The target is a DUF2750 domain-containing protein from Ferrimonas.

Target sequence: MINMNTVSDTVKRFVDATFEGRGFWGLTKGDEWVICDSAQFENADVLPLWSSESAAREHCVEEWEEYEVAMIPLEDFFEIWLNELNQDGVLIGCDWQLSLDGEEIDAMELAKLYQA

Starting minibinder: QRRRRRARRARERRRIRSVLRFPKRDYSIPLPITRDELRIYIDYIYYKFFGSEGEDDEYEREFERLLRERRRRRRELQARLQQ

The predicted pose of the binder on its target:
């Protein structure tokens, strides 16, 4: 059981918004999705995702200008992505602002928040 | 100076160092998923990575049953949309 008292309000809102919206929005070119280095853990990757298309599109600037915004349906995340993300230790960035200073959470820890 | 440091950090994080490969599903038909169904996926993945070997295979059976059911429902939805 996850202790909800240790999860930030930003992550909780991200979970609620992505459940209501039935998915996540990320940046892609073909089948390649943007990832960043973790700010918290050496040698860890973060997959930044947004809870709305418009929030993600704000990030298609500078080095990411040529990327497209694409949706990861909620069922695909759980059925396909989660296994690979967890195996590779890829963290999830949750609704980052343009500063890219935001919450990073373990993929399985994020996933368990959807059970509530 | 603060603004310049913030802009520099963001620019550094946007530098392309690696990418994650997952194919986009061009033909995936959305099929809403309930919290109970999500629980089944989550429980299976959790026990796959953190469960001990002698632990109950029930999680895998439930997961496989849900996958088959949802595949069937997707095929039915696809067939209806093509009529």
């Amino acid at each position: 059981m996850i202790n909800m008292n240790t999860v930030s309000d930003t992550v909780k809102r991200f979970v609620d918004a992505t459940f209501e919206g039935r998915g996540f929005w990320g940046l892609t070119k073909g089948d390649e999705w943007v990832i960043c280095d973790s700010a918290q853990f050496e040698n860890a990757d973060v997959l930044p995702l947004w809870s709305s298309e418009s929030a993600a599109r704000e990030h298609c600037v500078e080095e990411w200008e040529e990327y497209e915004v694409a949706m990861i349906p909620l069922e695909d995340f759980f059925e396909i992505w989660l296994n690979e993300l967890n195996q590779d230790g890829v963290l999830i960035g949750c609704d980052w602002q343009l500063s890219l200073d935001g919450e990073e959470i373990d993929a399985m820890e994020l996933a368990k928040l959807y059970q509530a | 100076q603060r603004r310049r440091r913030r802009a520099r950090r963001a620019r550094e994080r946007r530098r392309i160092r690696s990418v994650l490969r997952f194919p986009k599903r061009d033909y995936s038909i959305p099929l809403p998923i309930t919290r109970d169904e999500l629980r089944i996926y989550i429980d299976y993945i959790y026990y796959k990575f953190f469960g001990s070997e002698g632990e109950d295979d029930e999680y895998e059976r439930e997961f496989e049953r849900l996958l088959r059911e949802r595949r069937r429902r997707r095929r039915e939805l696809q067939a209806r949309l093509q009529q």

Nothing here rests on a binding measurement: every structure and every outcome is a prediction.

Step 1 makes the mutation F50Y in the binder's first helix, and it is predicted to be beneficial. The phenylalanine only grazes target M108, whereas the tyrosine packs against it and hydrogen-bonds to target N86. The added hydroxyl probably suits a spot where polar and nonpolar groups lie side by side. This design becomes the running best.

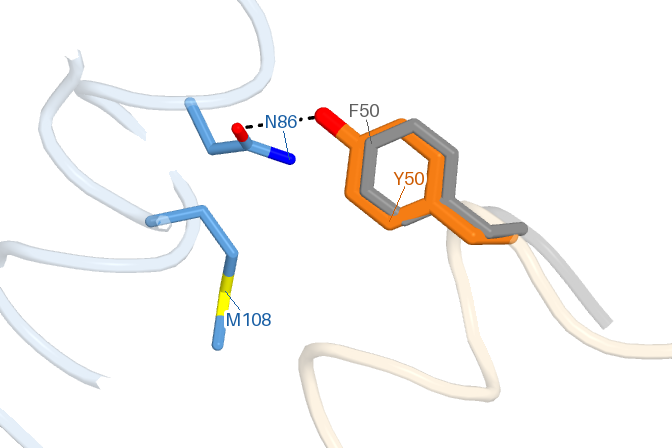
F50Y beside target N86 and M108, with the old side chain in gray, the new one in orange and target residues in blue. Each close-up shows one of several predicted models, with close polar atoms joined by dashes; the description keeps to bonds found in a majority of the models.

Step 2 pairs R39Y with Y46L, both in the first helix, for a predicted loss. Y39 packs against target Q115, which the arginine hardly reaches. L46 keeps the tyrosine's contact with target K112 but loses M108, and binder I42 and I45 slip off target K112 and N83, respectively. Looser packing along the helix may be responsible, though neither mutation can be singled out. Both are dropped.

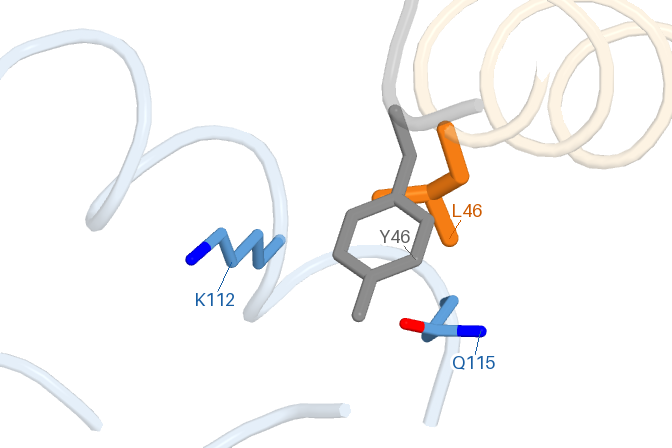
Y46L with target K112 and Q115, the old binder laid onto the new pose.

In step 3, the loop mutation F22M is predicted to be neutral. Methionine packs against target W81 and E84 as phenylalanine does, and the backbone hydrogen bonds to target D31 and W33 persist. A flexible hydrophobic chain apparently serves as well as a ring here. The running best keeps F22.

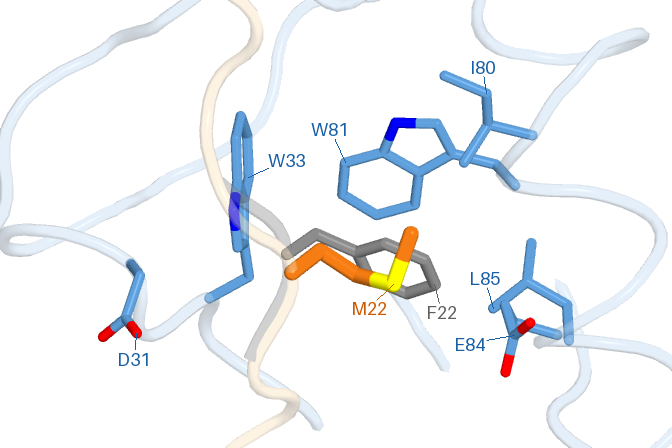
F22M among target D31, W33, I80, W81, E84 and L85.

Step 4 tries Y46H, with no predicted change. Histidine gives up the contact with target M108 but still packs against target K112 and adds a hydrogen bond to it. The new bond may offset the lost packing, and losing M108 is evidently not enough in itself to harm the design. Y46 stays.

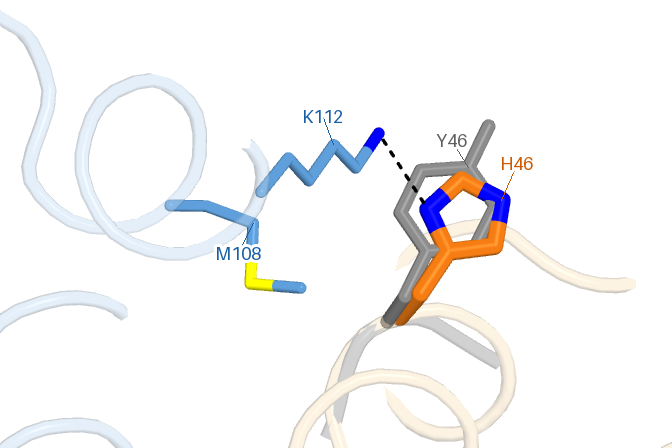
Y46H next to target M108 and K112.

Step 5 combines I33Q, in the loop before the first helix, with D43E, within that helix. The result is a large predicted loss. I33 packs against target L74 and E75 and bonds through its backbone to target R22, while glutamine retains only a faint contact with R22. E43 loses the aspartate's hydrogen bond to target Q115, and binder L38 and Y41 both come off target F78. A polar side chain may suit this hydrophobic patch poorly, but the two mutations cannot be separated. Neither is kept.

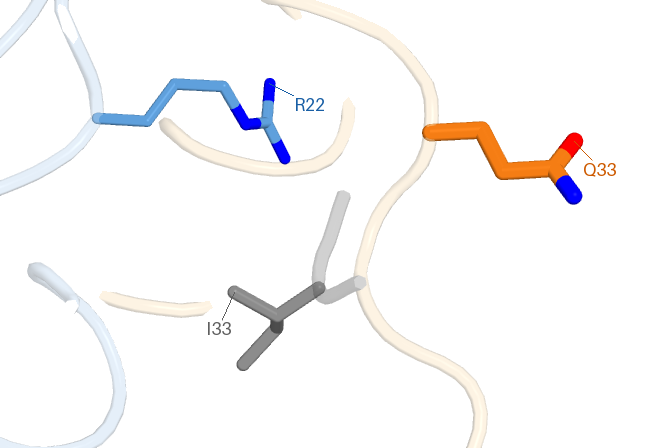
I33Q near target R22, the old binder laid onto the new pose.

K24R, the loop mutation of step 6, comes out neutral in the prediction. Lysine packs against target T28 and W33, and arginine against W33 alone. The swap preserves a long, positively charged side chain, which may be why it matters so little. The running best is unchanged.

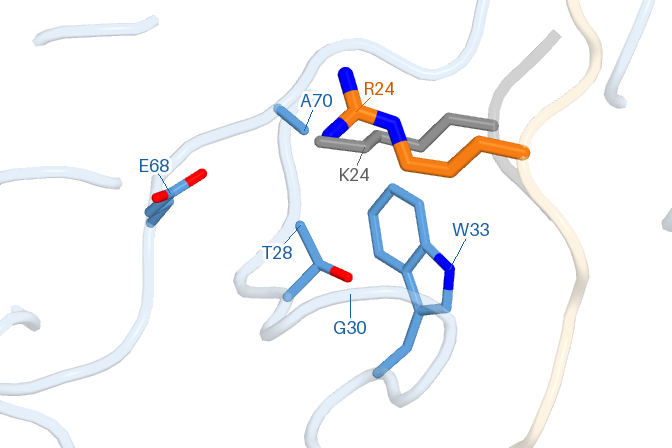
K24R with target T28, G30, W33, E68 and A70.

Step 7 introduces I16V, just before the binder's strand, and L67V, in its second helix. Together they are predicted to be neutral. V16 packs against target V34, W64 and Y67, where isoleucine has no stable contact in the running best, but V67 nearly loses the leucine's contact with target E79. Meanwhile, binder R14 takes over from R13 at target D37, W96 and L100. The gains and losses may cancel, and the pair is set aside.

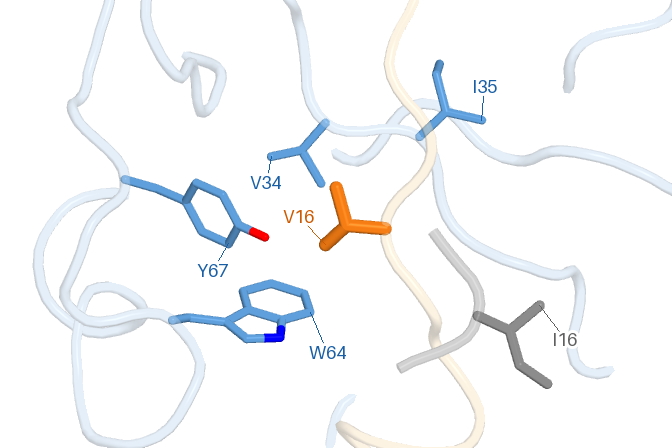
I16V with target V34, I35, W64 and Y67, the old binder laid onto the new pose.

Step 8, F22L/L38F, brings neither a predicted gain nor a loss. L22 still packs against target W81 and E84, though its backbone bond to target D31 goes. In the first helix, F38 adds target L74 and Y114 to the leucine's contacts with F19 and F78. Elsewhere, the hydrogen bonds from binder I33 to target R22 and from binder D43 to target Q115 disappear. Both mutated positions seem to tolerate a different hydrophobic shape, but neither mutation is carried forward.

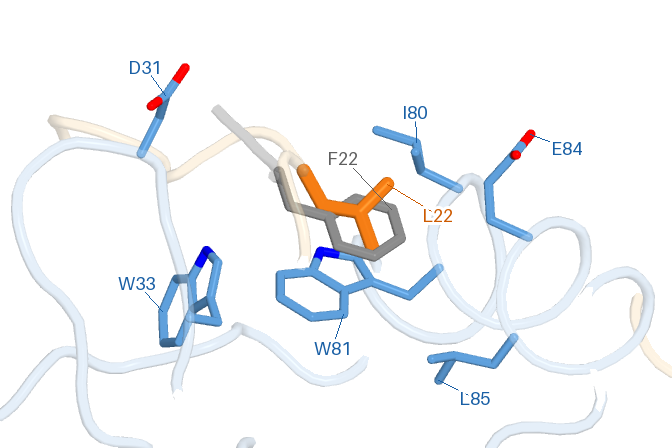
F22L among target D31, W33, I80, W81, E84 and L85.

In step 9, R14P in the N-terminal loop is predicted to be neutral. The arginine forms a salt bridge with target E62, packs against E63 and W64, and bonds to the backbone of L98. Proline instead lies against target W96 and L100, which binder R13 vacates, and binder R3 and R4 find new contacts around target F41 and E42. This loop appears to have several comparable ways of settling on the target. R14 is retained.

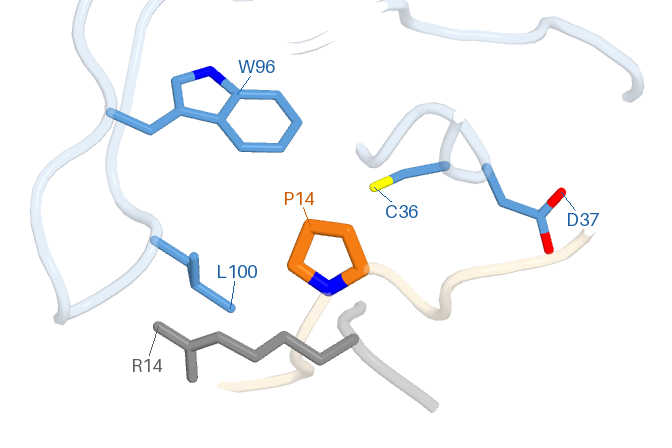
R14P with target C36, D37, W96 and L100, the old binder laid onto the new pose.

Step 10 alters the same loop with R9M/R13Y, and the predicted effect is neutral. M9 just brushes target L100, where R9 has no lasting contact. Y13 loses the arginine's salt bridge to target E104, its bonds to the backbone of D37 and L100, and its packing on W96 and L100. The pose also shifts. The contacts do not explain why this costs so little, and the running best stands.

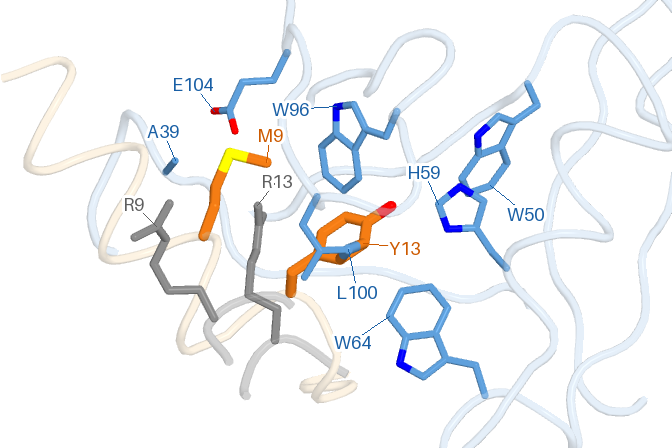
R13Y and R9M with target A39, W50, H59, W64, W96, L100 and E104.

Step 11 joins the loop mutation Y27E to F63P in the second helix and is predicted to be strongly deleterious. Y27 packs against target P73 and F63 lightly touches target E79, while neither replacement holds a contact. These losses look small for so large an effect. Proline may disrupt the helix, and glutamate may be repelled by an acidic surface that includes target E75, but neither idea is tested separately. Both mutations are discarded.

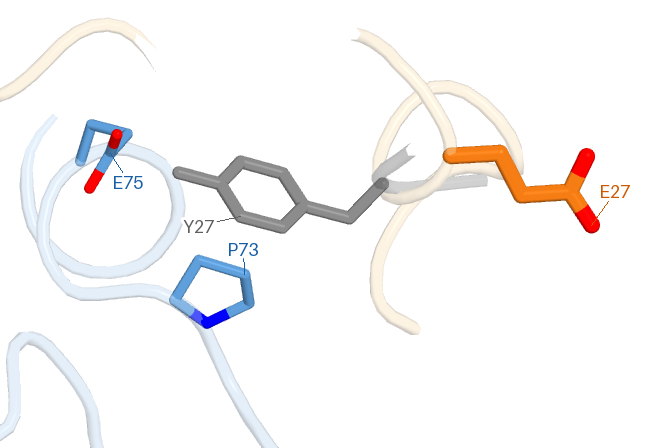
Y27E near target P73 and E75.

With S18G in the strand and L38I in the first helix, step 12 yields a predicted gain. Serine scarcely contacts target I35, whereas glycine pairs with it through a backbone hydrogen bond. I38 keeps the leucine's packing on target F19 and F78 and adds Y114. Binder I16 and R17 gain contacts with target V34 and D37, respectively, although R13 loses several of its own. Since F38 also reaches Y114 in a neutral design, closer strand pairing is a plausible cause, but neither mutation is isolated. Both enter the running best.

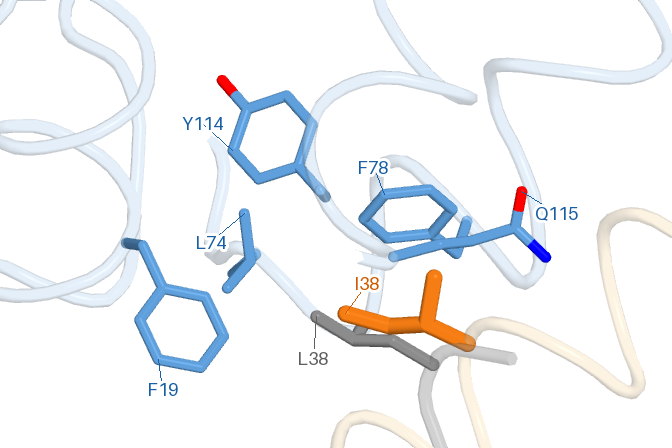
L38I among target F19, L74, F78, Y114 and Q115.

Step 13 tests R35K near the start of the first helix, which is predicted to be neutral. Like arginine, lysine packs against target F19 and bonds to the backbone of A116, but it loses the packing on A116 and the bond to the backbone of Y114. Either long, basic side chain seems adequate at the target's C-terminus. R35 remains.

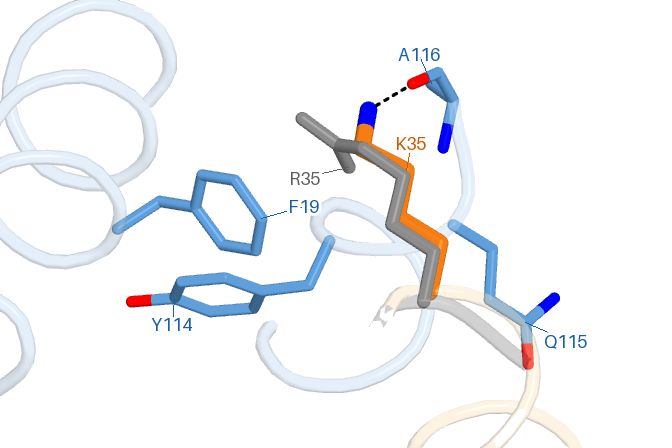
R35K with target F19, Y114, Q115 and A116.

Step 14, L20I/Y41I, is predicted to be beneficial. In the strand, I20 keeps the backbone bond to target W33 and the packing on target I35, and now packs against W33 as well. In the first helix, I41 contacts target F78 and E79 just as the tyrosine does. Binder F22 also settles against target W33 and L85, while losing D31 and I80. Isoleucine's β-branched side chain favors strands and may tighten this region, though the gain belongs to the pair. This is the new running best.

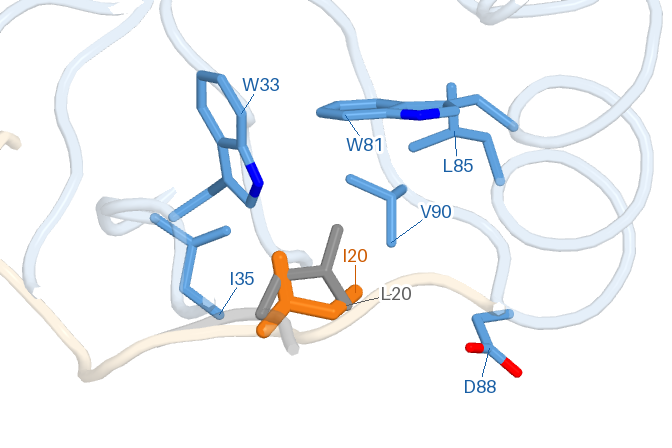
L20I among target W33, I35, W81, L85, D88 and V90.

A predicted loss follows from R3A/L31H, the two loop mutations of step 15. A3 loses the backbone hydrogen bond that R3 makes with target E42, while H31 preserves the leucine's backbone bond to target E75. Binder F22 trades target W33 and L85 packing for its earlier contacts, and binder P23 leaves target I80. The lost N-terminal contact or this rearrangement could contribute, but the cause is uncertain. Neither mutation is adopted.

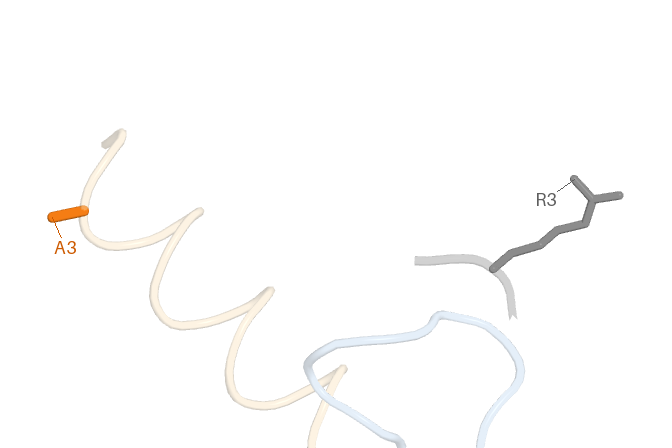
R3A, with the old binder laid onto the new pose and no target residue close enough to be drawn.

Step 16 makes P23R, in the loop after the strand, and R70K, in the second helix. The combination is predicted to be deleterious. Proline packs against target I80 and E84, whereas arginine only skims I80. K70 keeps both the packing and the salt bridge with target E79. The contacts therefore point to the loss of proline, whose rigid ring may also shape the loop, although this is an inference from a double mutant. The running best keeps P23 and R70.

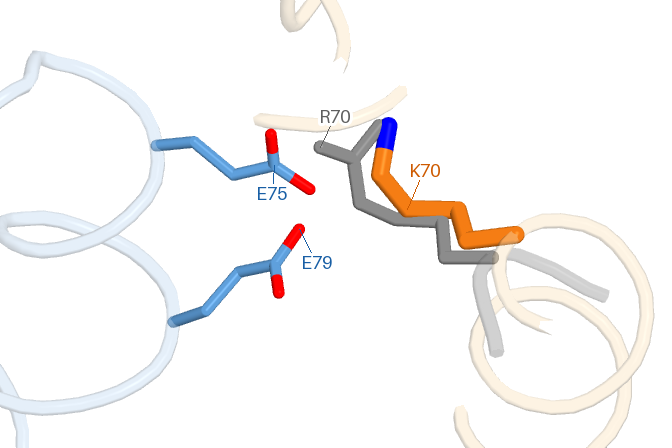
R70K beside target E75 and E79.

In step 17, I33F produces a large predicted loss. The ring packs against target E75, F78 and E79, but gives up the isoleucine's contact with L74 and its backbone bond to R22. Binder I41 also comes off target E79. Both phenylalanine here and glutamine in step 5 lose L74, which suggests that the site needs a compact aliphatic shape and that hydrophobicity alone is insufficient. I33 stays.

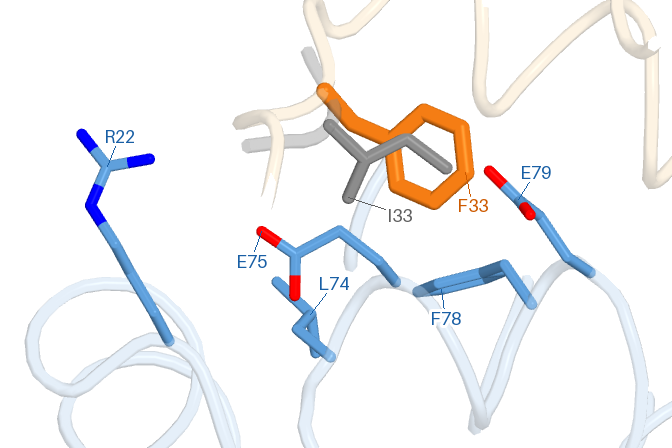
I33F among target R22, L74, E75, F78 and E79.

Step 18 places R17S in the strand and is predicted to be neutral. The arginine's salt bridges to target D37 and D45 go, but serine keeps the backbone pairing with target I35, packs against C36 and D37, and hydrogen-bonds to D45 and the I35 backbone. Strand pairing may matter more here than charge. The mutation is not kept.

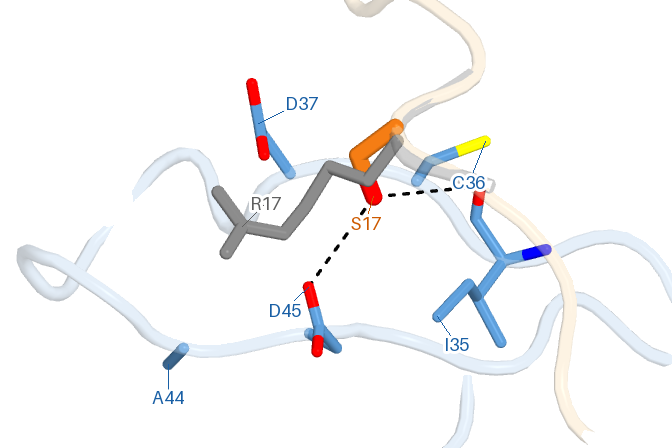
R17S with target I35, C36, D37, A44 and D45.

The best design overall is the one from step 14, carrying S18G/L20I/L38I/Y41I/F50Y. It shows a large predicted gain over the start, and its interface is modelled with confidence.

Final sequence: QRRRRRARRARERRRIRGVIRFPKRDYSIPLPITRDEIRIIIDYIYYKFYGSEGEDDEYEREFERLLRERRRRRRELQARLQQ

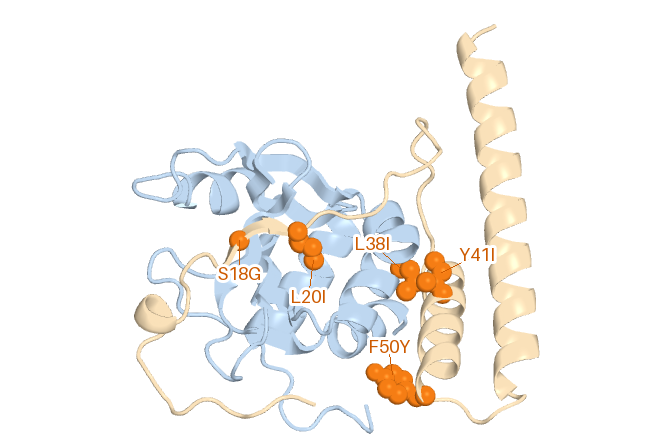
The final complex, with the target in pale blue, the binder in pale orange and the side chains that differ from the start as orange spheres.

For this target, the predictions favor a binder that pairs a strand with target W33 and I35 and lays a hydrophobic helix across target F78, L82, A111 and Y114. On the binder's strand, they favor G18 and I20, with backbone pairing at position 17, where arginine and serine both serve. In the following loop, position 22 accepts phenylalanine, methionine or leucine against target W81, and P23 is worth keeping against target I80 and E84. The clearest single preference is for isoleucine at binder position 33, against target L74 and E75.

Along the binder's first helix, the favored pattern is arginine or lysine at 35, isoleucines at 38, 41, 42 and 45, and a tyrosine at 50 whose hydroxyl can reach target N86. The second helix offers basic side chains to target E79, while the loop around binder positions 13 and 14 tolerates varied chemistry. The predictions argue most directly against phenylalanine at binder position 33. They also disfavor I33Q/D43E and Y27E/F63P strongly, and R39Y/Y46L, R3A/L31H and P23R/R70K less so, with each of these warnings applying to the pair as tested.